# Changing a nanobody against inorganic polyphosphate/ATP-NAD kinase

The target is inorganic polyphosphate/ATP-NAD kinase.

Target sequence: MAAQMETIRPLVMVAETESGQSFEALAINEVSLFRQSYQAAKIRITIDGKVRLDELVCDGVMVATPAGSTAYNLSAQGPILPLEAPLLALTPVSPFRPRRWGGALLPKHVTVRMDLLETEKRPVNAVADNNEVKSVRSVTVREAPNSQVAILFDRNHSWDERILTEQFRH

Starting nanobody, numbered sequentially: EVQLVESGGGLVQPGGSLTLSCAASGSTDDILIMAWYRQAPGKKRELVAGIVSDRPLGYADSVKGRFTISRDNAKNSVYLQMNSLRAEDTAVYYCAVQETFFSEFDHWGQGTLVTVSS

The two are predicted to dock like this:
Amino acid sequence: MAAQMETIRPLVMVAETESGQSFEALAINEVSLFRQSYQAAKIRITIDGKVRLDELVCDGVMVATPAGSTAYNLSAQGPILPLEAPLLALTPVSPFRPRRWGGALLPKHVTVRMDLLETEKRPVNAVADNNEVKSVRSVTVREAPNSQVAILFDRNHSWDERILTEQFRH
Amino acid sequence: EVQLVESGGGLVQPGGSLTLSCAASGSTDDILIMAWYRQAPGKKRELVAGIVSDRPLGYADSVKGRFTISRDNAKNSVYLQMNSLRAEDTAVYYCAVQETFFSEFDHWGQGTLVTVSS
Repeated sequence: MAAQMETIRPLVMVAETESGQSFEALAINEVSLFRQSYQAAKIRITIDGKVRLDELVCDGVMVATPAGSTAYNLSAQGPILPLEAPLLALTPVSPFRPRRWGGALLPKHVTVRMDLLETEKRPVNAVADNNEVKSVRSVTVREAPNSQVAILFDRNHSWDERILTEQFRH
Repeated sequence: EVQLVESGGGLVQPGGSLTLSCAASGSTDDILIMAWYRQAPGKKRELVAGIVSDRPLGYADSVKGRFTISRDNAKNSVYLQMNSLRAEDTAVYYCAVQETFFSEFDHWGQGTLVTVSS
């Protein structure tokens, strides 16, 4: 495997808990939300202040960077993104509703706000890479304004083949 | 609704050059990715090149070094400069658009034919 060094900006997660505490963490690969128990998560997704999904019913959802597109995002059948792509992937895990929504691509500069609905019944945890915040009521994700990270990236990664594969899924 | 109109196709000799254009009109505010696909007779449609804003995302291996994608965001137009054309580049070329918050190309043009032959 051939690797090359690239500089990227990580994501910043700001999570508010049910108890009203606020936590901030960086993620190189992804910020993910996942149901805490057997009850499915219900999530409202707002992009740059505009509600794009009133209610996503799922096991989880993540916002992945291009660098993280080959990690959890790929396991959840999200698209592989070229490292230089000015995009983020918004990828659900086991989505039940809406029936035809399997994810989205977003410009890298957006702010993604995820509000957890019915949290007494449907508790949800948020994870920024390895930093977990339990029982969140809202999570905001954006590109970190002041941080850059050097990573090793597999140069055999190709967006054209993965974009075509995604079309076959739909 | 987004509407896409391709132009610039035609007959060209091997080694020649051709520029394809695609203009997007209608509800263009949410356009994220603009791309060129092509489909040769009897073959599946394949991605040729894609671009976000003014940054090319990549090219099919078969066209790298010969084709260049560019975009005029003010005109909502995307271009494909095709140089050193070969017979195997003969295909119908399609303009495609993917809007933000979607995971697939959801708007397609009617296509423009490029024929490379002596």

Every structure and binding effect here is computed rather than measured.

## 1. Arginine 55 to leucine, serine 103 to aspartate

The binder's Arg55, in CDR2, grazes target Glu84 and Pro86, while its Ser103, in CDR3, grazes target Gly103. What if they become leucine and aspartate?

The variant is predicted to bind more weakly. Leu55 rests on target Glu84 and Ala85, and Asp103 just reaches target Arg52, but the binder shifts and its Leu57 leaves Ala85. Either change could be responsible.

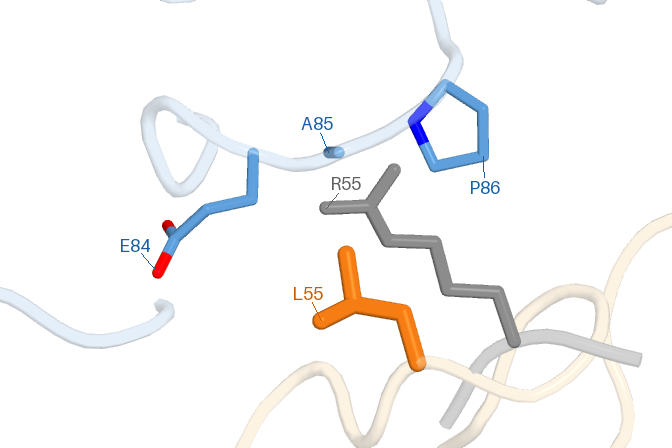
Arginine 55 (gray) to leucine (orange), with target Glu84, Ala85 and Pro86 in blue. Only one of the repeated predictions is pictured each time, with dashes for its possible hydrogen bonds; the discussion ignores those that don't recur across predictions.

## 2. Threonine 100 to phenylalanine

In CDR3, Thr100 lies against target Pro107. How does an aromatic ring fare here?

Predicted binding is weaker. Phe100 touches target Pro107 and Arg52, and binder Asp30 forms a salt bridge with that arginine, but binder Leu32 loses target Leu106. The bulk may disturb neighboring packing.

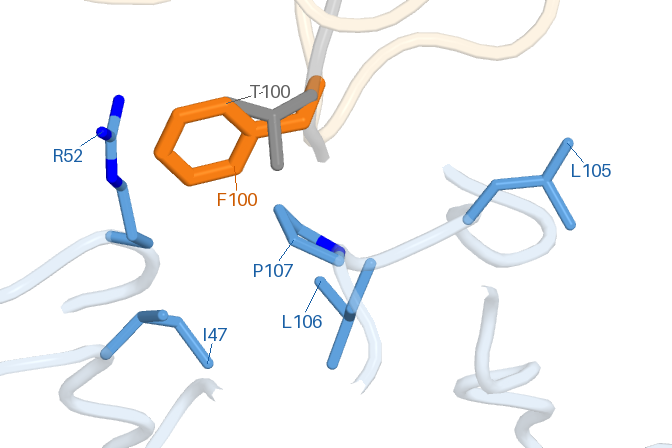
Threonine 100 to phenylalanine, near target Arg52, Leu106 and Pro107.

## 3. Phenylalanine 101 to glutamine

Phe101 of CDR3 sits among target Ile47, Arg52, Leu53, Leu90, Trp101, Ala104 and Leu106, and shares a backbone hydrogen bond with target Leu105. What does glutamine do in its place?

This variant is predicted to bind far more weakly, and no reliable pose emerges. A polar amide probably cannot replace a ring in this largely hydrophobic pocket.

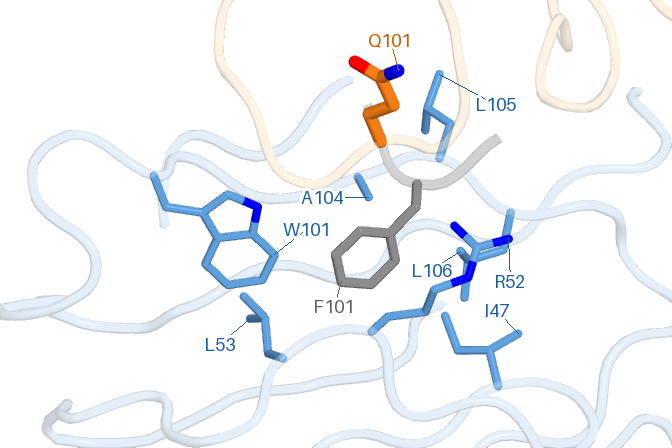
Phenylalanine 101 to glutamine, among target Ile47, Leu53, Trp101 and Leu106.

## 4. Phenylalanine 101 to threonine, phenylalanine 105 to leucine

Suppose the binder's pocket-filling Phe101 becomes threonine, and its Phe105, a CDR3 residue without consistent target contact, becomes leucine. What follows?

Modelled binding is again far weaker, with the binder's placement uncertain. Losing the ring from the pocket is the likelier cause, though the changes are not separated.

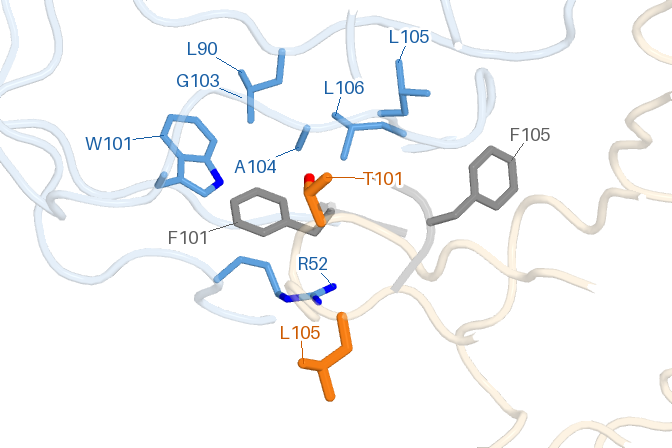
Phenylalanine 101 to threonine and phenylalanine 105 to leucine, overlaid on the baseline pose near target Trp101 and Leu105.

## 5. Leucine 57 to phenylalanine

Leu57 of CDR2 contacts target Ala85 and Trp159. Does a larger hydrophobic residue suit this spot?

The variant is predicted to bind much more weakly and cannot be placed with confidence. Perhaps the rigid ring does not fit where leucine does.

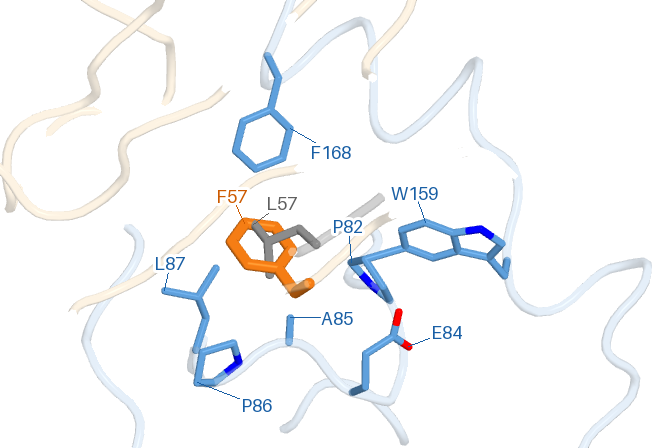
Leucine 57 to phenylalanine, near target Pro82, Ala85 and Trp159.

## 6. Threonine 100 to serine, serine 103 to histidine

Binder Thr100 rests on target Pro107, and binder Ser103 brushes target Gly103. What comes of serine and histidine, respectively?

Weaker binding is predicted. Ser100 keeps Pro107 and adds a backbone hydrogen bond to target Arg52, while His103 skims target Gly103 and Gln167. These contacts do not explain the decline.

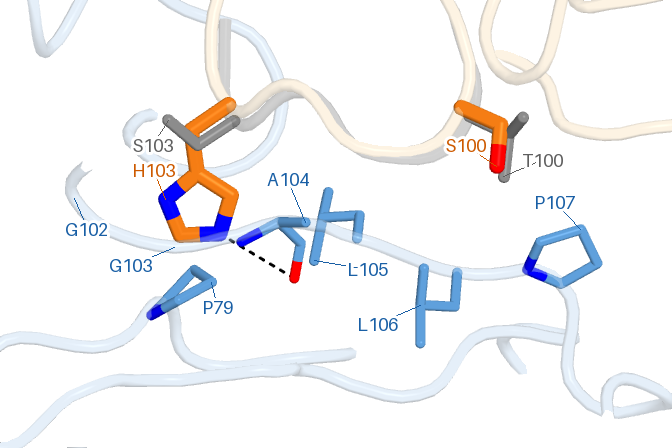
Threonine 100 to serine and serine 103 to histidine, near target Gly103 and Pro107.

## 7. Leucine 32 to threonine

In CDR1, Leu32 nestles against target Leu87, Leu105, Leu106 and Pro107. Can threonine do the same job?

Predicted binding falls sharply, leaving no dependable pose. Threonine is probably too short and polar for this hydrophobic patch.

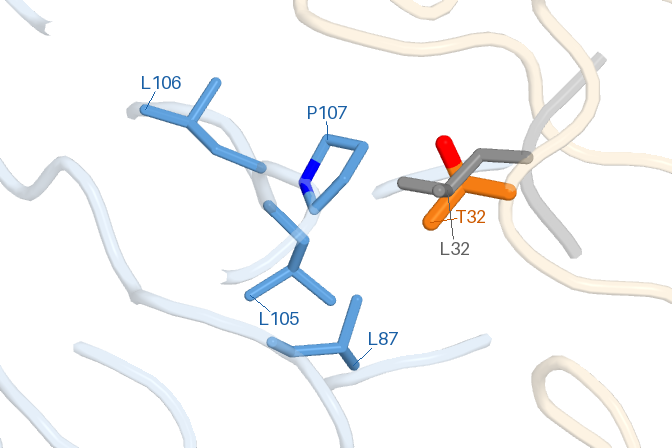
Leucine 32 to threonine, with target Leu87, Leu105, Leu106 and Pro107.

## 8. Arginine 55 to tyrosine, serine 103 to arginine

The starting design is still the baseline, its Arg55 grazing target Glu84 and Pro86 and its Ser103 grazing target Gly103. What about tyrosine and arginine here?

This variant is predicted to bind more tightly and becomes the baseline. Tyr55 spreads over target Pro82, Glu84, Ala85 and Pro86. Arg103 lies along target Gly103 and Ala104 and hydrogen-bonds to the backbone of target Gly102. Binder Asp30 gains salt bridges with target Lys50 and Arg52, although binder Leu57 leaves Ala85. Fuller contact at either changed site could account for the gain.

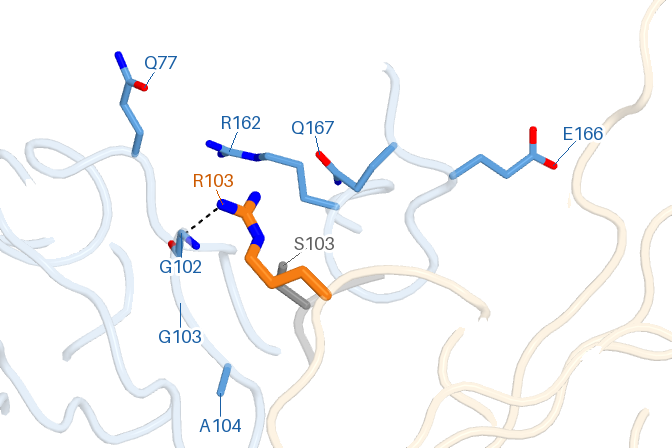
Serine 103 to arginine, near target Gly102, Gly103 and Ala104.

## 9. Tyrosine 55 to methionine

Binder Tyr55 now covers the target loop at Pro82, Glu84, Ala85 and Pro86. How does flexible methionine compare?

With it, the nanobody is predicted to bind more weakly. Met55 keeps Glu84 and Ala85 but neither proline. Binder Asp30 also loses target Lys50, and binder Phe101 loses target Ile45. The missing proline contacts may contribute.

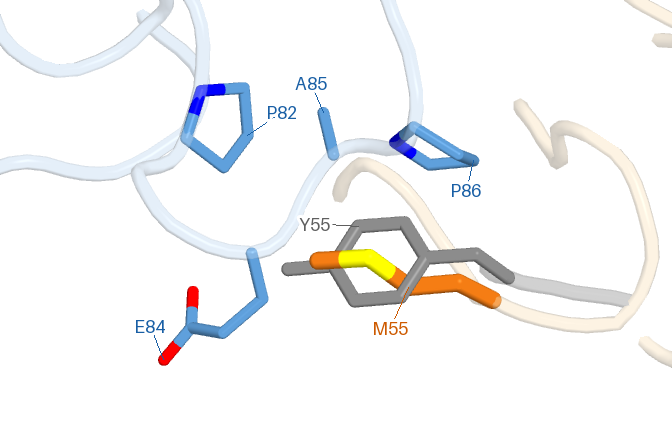
Tyrosine 55 to methionine, beside target Pro82, Glu84, Ala85 and Pro86.

## 10. Phenylalanine 102 to glycine

In this baseline, Phe102 of CDR3 only skims target Arg52, Gly103 and Ala104. What happens without its side chain?

Tighter binding is predicted, and the change is carried forward. Binder Gly102 makes a backbone hydrogen bond with target Leu105, as Phe102 does in the starting design. Binder Thr100 and Phe101 regain target Pro107 and Leu106, respectively, while contacts with target Pro82 and Ile45 lapse. Glycine may let the loop settle against the target strand.

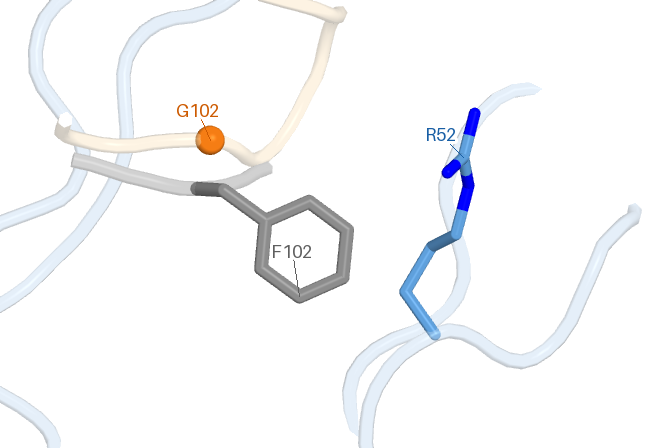
Phenylalanine 102 to glycine, beside target Arg52.

## 11. Isoleucine 33 to valine

Ile33 of CDR1 touches Leu164 on a target helix. Does trimming one carbon matter?

The variant is predicted to bind more weakly. Val33 only brushes target Leu105 and Phe168, and binder Gly102 loses its backbone hydrogen bond, though binder Tyr55 recovers target Pro82. Isoleucine may help hold CDR3 in position.

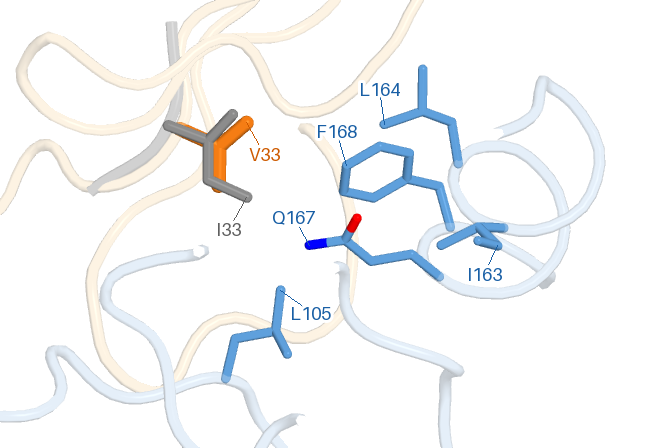
Isoleucine 33 to valine, near target Leu105, Leu164 and Phe168.

## 12. Tyrosine 55 to glycine

Binder Tyr55 currently rests on target Glu84, Ala85 and Pro86. What does glycine do at this position?

Predicted binding weakens. Gly55 makes no lasting contact. Binder Asp54 and Leu57 pick up Pro86 and Ala85, but other contacts with target Leu87, Leu106 and Leu164 disappear, suggesting that a side chain here steadies the wider interface.

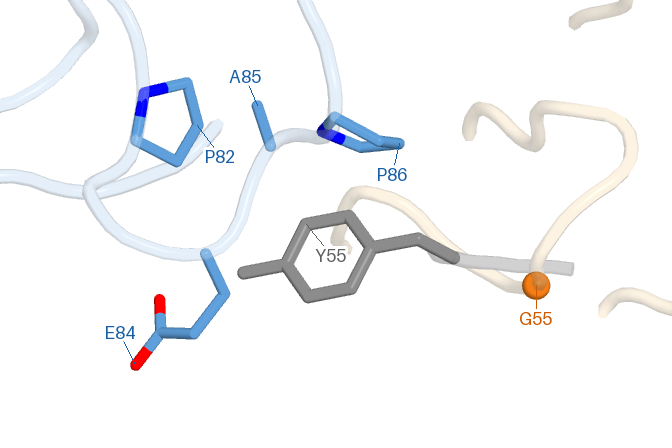
Tyrosine 55 to glycine, beside target Glu84, Ala85 and Pro86.

## 13. Tyrosine 55 to arginine, arginine 103 to serine

Binder Tyr55 covers that same loop, while binder Arg103 contacts target Gly102 and Gly103, hydrogen-bonding to the former. What if both revert to their starting residues?

The nanobody is predicted to bind more weakly. Arg55 retains only target Pro86, and Ser103 grazes target Gly103, Gln167 and Phe168 without the hydrogen bond. This agrees with variant 8 but again leaves the two positions unseparated.

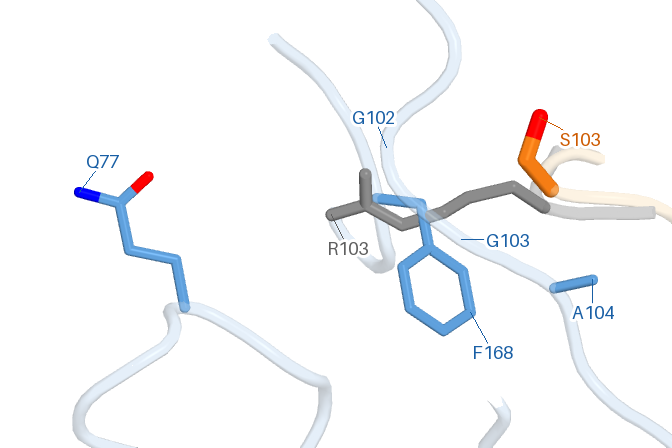
Arginine 103 to serine, near target Gly102, Gly103 and Phe168.

## 14. Glutamine 98 to leucine

Gln98 of CDR3 lightly touches target Leu105, Ile163 and Leu164. How does leucine fare among them?

This variant is predicted to bind more tightly and takes over as the baseline. Leu98 settles against target Leu105, plausibly a better match for nonpolar surroundings than an amide. The binder shifts, bringing its Leu57 onto target Pro82 and its Asp61 near target Glu161, a potentially repulsive pairing.

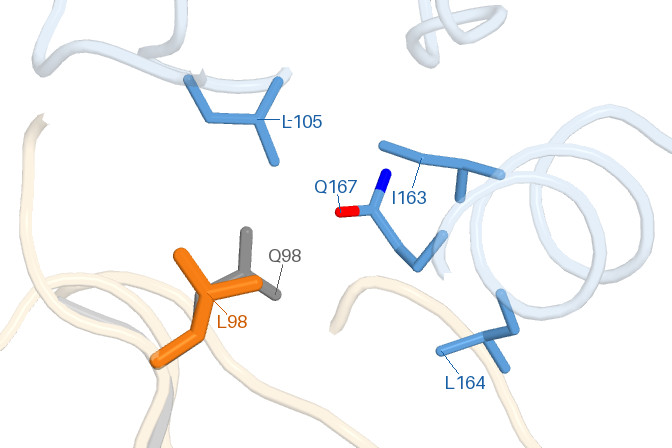
Glutamine 98 to leucine, near target Leu105, Ile163 and Leu164.

## 15. Isoleucine 33 to threonine, serine 53 to isoleucine

Binder Ile33 now grazes target Leu87 and Leu105, and Ser53 of CDR2 grazes target Pro86. What if the first turns polar and the second hydrophobic?

Far weaker binding is predicted. Ile53 rests on Pro86, but Thr33 has no stable contact. Despite new polar contacts with target Lys50 and Arg52, binder Leu32 and Leu98 lose target Leu106 and Leu105, respectively. Variant 11 makes position 33 a suspect without proving it responsible.

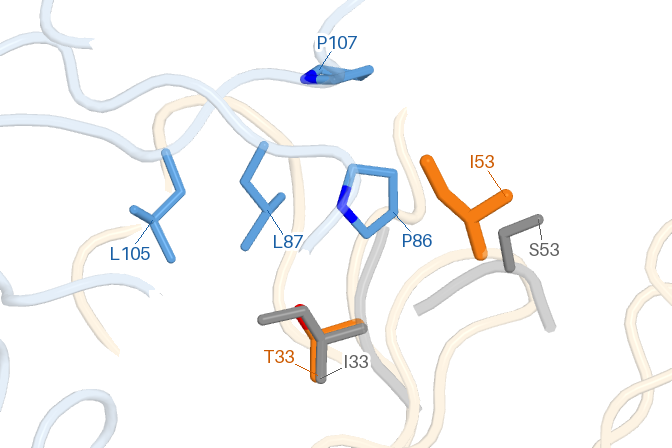
Isoleucine 33 to threonine and serine 53 to isoleucine, near target Pro86, Leu87 and Leu105.

## 16. Tyrosine 55 to lysine, arginine 103 to glutamate

Binder Tyr55 spans target Pro82, Glu84, Ala85 and Pro86, and binder Arg103 bonds to the backbone of target Gly102. What do lysine and glutamate bring?

The variant is predicted to bind more weakly, in a shifted pose. Lys55 merely skims Glu84 and Pro86, while Glu103 lies against target Trp101. Reduced loop packing and the lost hydrogen bond, which a carboxylate cannot donate, may both matter.

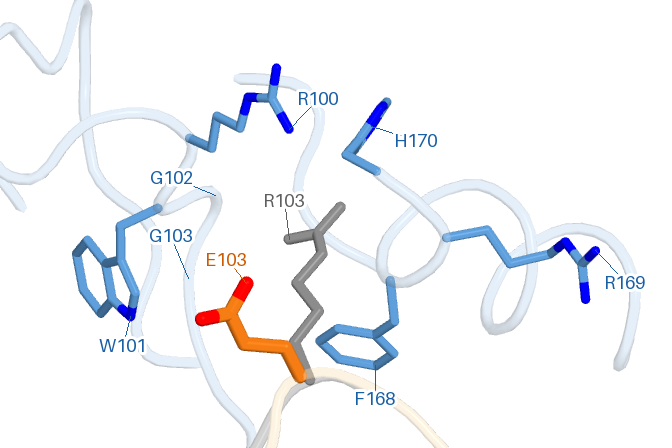
Arginine 103 to glutamate, near target Trp101, Gly102 and Gly103.

## 17. Phenylalanine 101 to leucine

Binder Phe101 still fills the pocket that includes target Leu53, Leu90 and Trp101. Can another hydrophobic residue serve?

Predicted binding is far weaker. Leu101 keeps the backbone hydrogen bond and touches target Ile47, Arg52, Ala104 and Leu106, but misses Leu53, Leu90 and Trp101. The pocket apparently needs the ring's size and shape as well as its hydrophobicity.

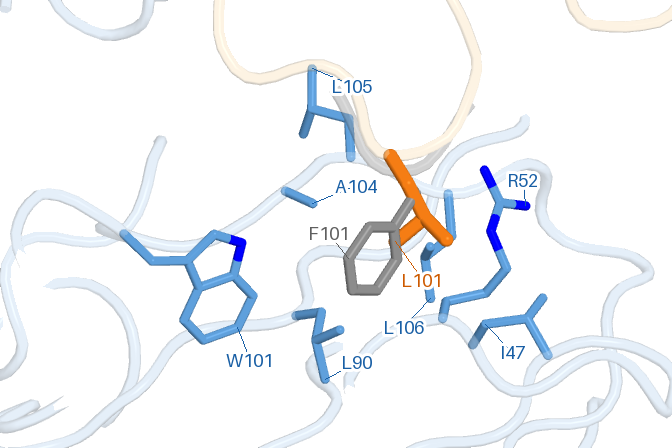
Phenylalanine 101 to leucine, among target Ile47, Leu90, Trp101 and Leu106.

## 18. Tyrosine 55 to valine

What if compact valine replaces binder Tyr55 against target Pro82, Glu84, Ala85 and Pro86?

The variant is predicted to bind about as tightly, and the baseline keeps tyrosine. Val55 holds only Pro86, binder Leu57 leaves Pro82, and binder Arg103 loses its hydrogen bond. The contacts do not fully explain this tolerance, though nonpolar packing on Pro86 may be enough.

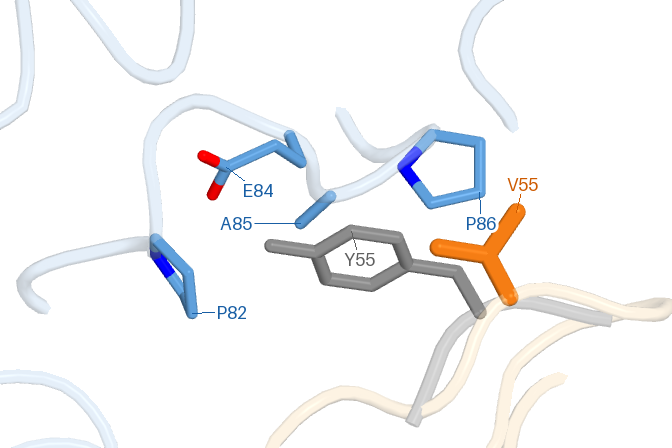
Tyrosine 55 to valine, beside target Pro82, Glu84, Ala85 and Pro86.

## What does this target want from a binder?

The best design is variant 14, predicted to bind far more tightly than the start. It carries arginine 55 to tyrosine, glutamine 98 to leucine, phenylalanine 102 to glycine and serine 103 to arginine.

Its sequence: EVQLVESGGGLVQPGGSLTLSCAASGSTDDILIMAWYRQAPGKKRELVAGIVSDYPLGYADSVKGRFTISRDNAKNSVYLQMNSLRAEDTAVYYCAVLETFGREFDHWGQGTLVTVSS

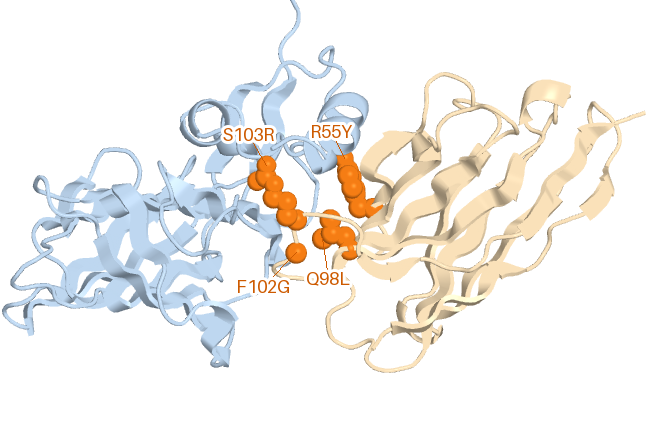
The final complex, with the target pale blue, the binder pale orange and side chains that differ from the start as orange spheres.

The predictions favor a hydrophobic center around the target strand from Ala104 to Pro107. The binder's Phe101 fills the adjoining pocket, its Leu32 and Leu98 cover the strand, and its Phe101 and Gly102 pair with the backbone of target Leu105.

Around that center, they favor binder Ile33 and Leu57, with tyrosine or valine at 55 against target Pro86. Arginine at binder position 103 is favored alongside Tyr55, though its own contribution is unknown.

They disfavor smaller or polar replacements at binder positions 32, 33 and 101, phenylalanine at 57 or 100, and methionine or glycine at 55. Extra salt bridges at the edge do not appear to repay lost hydrophobic packing in the center.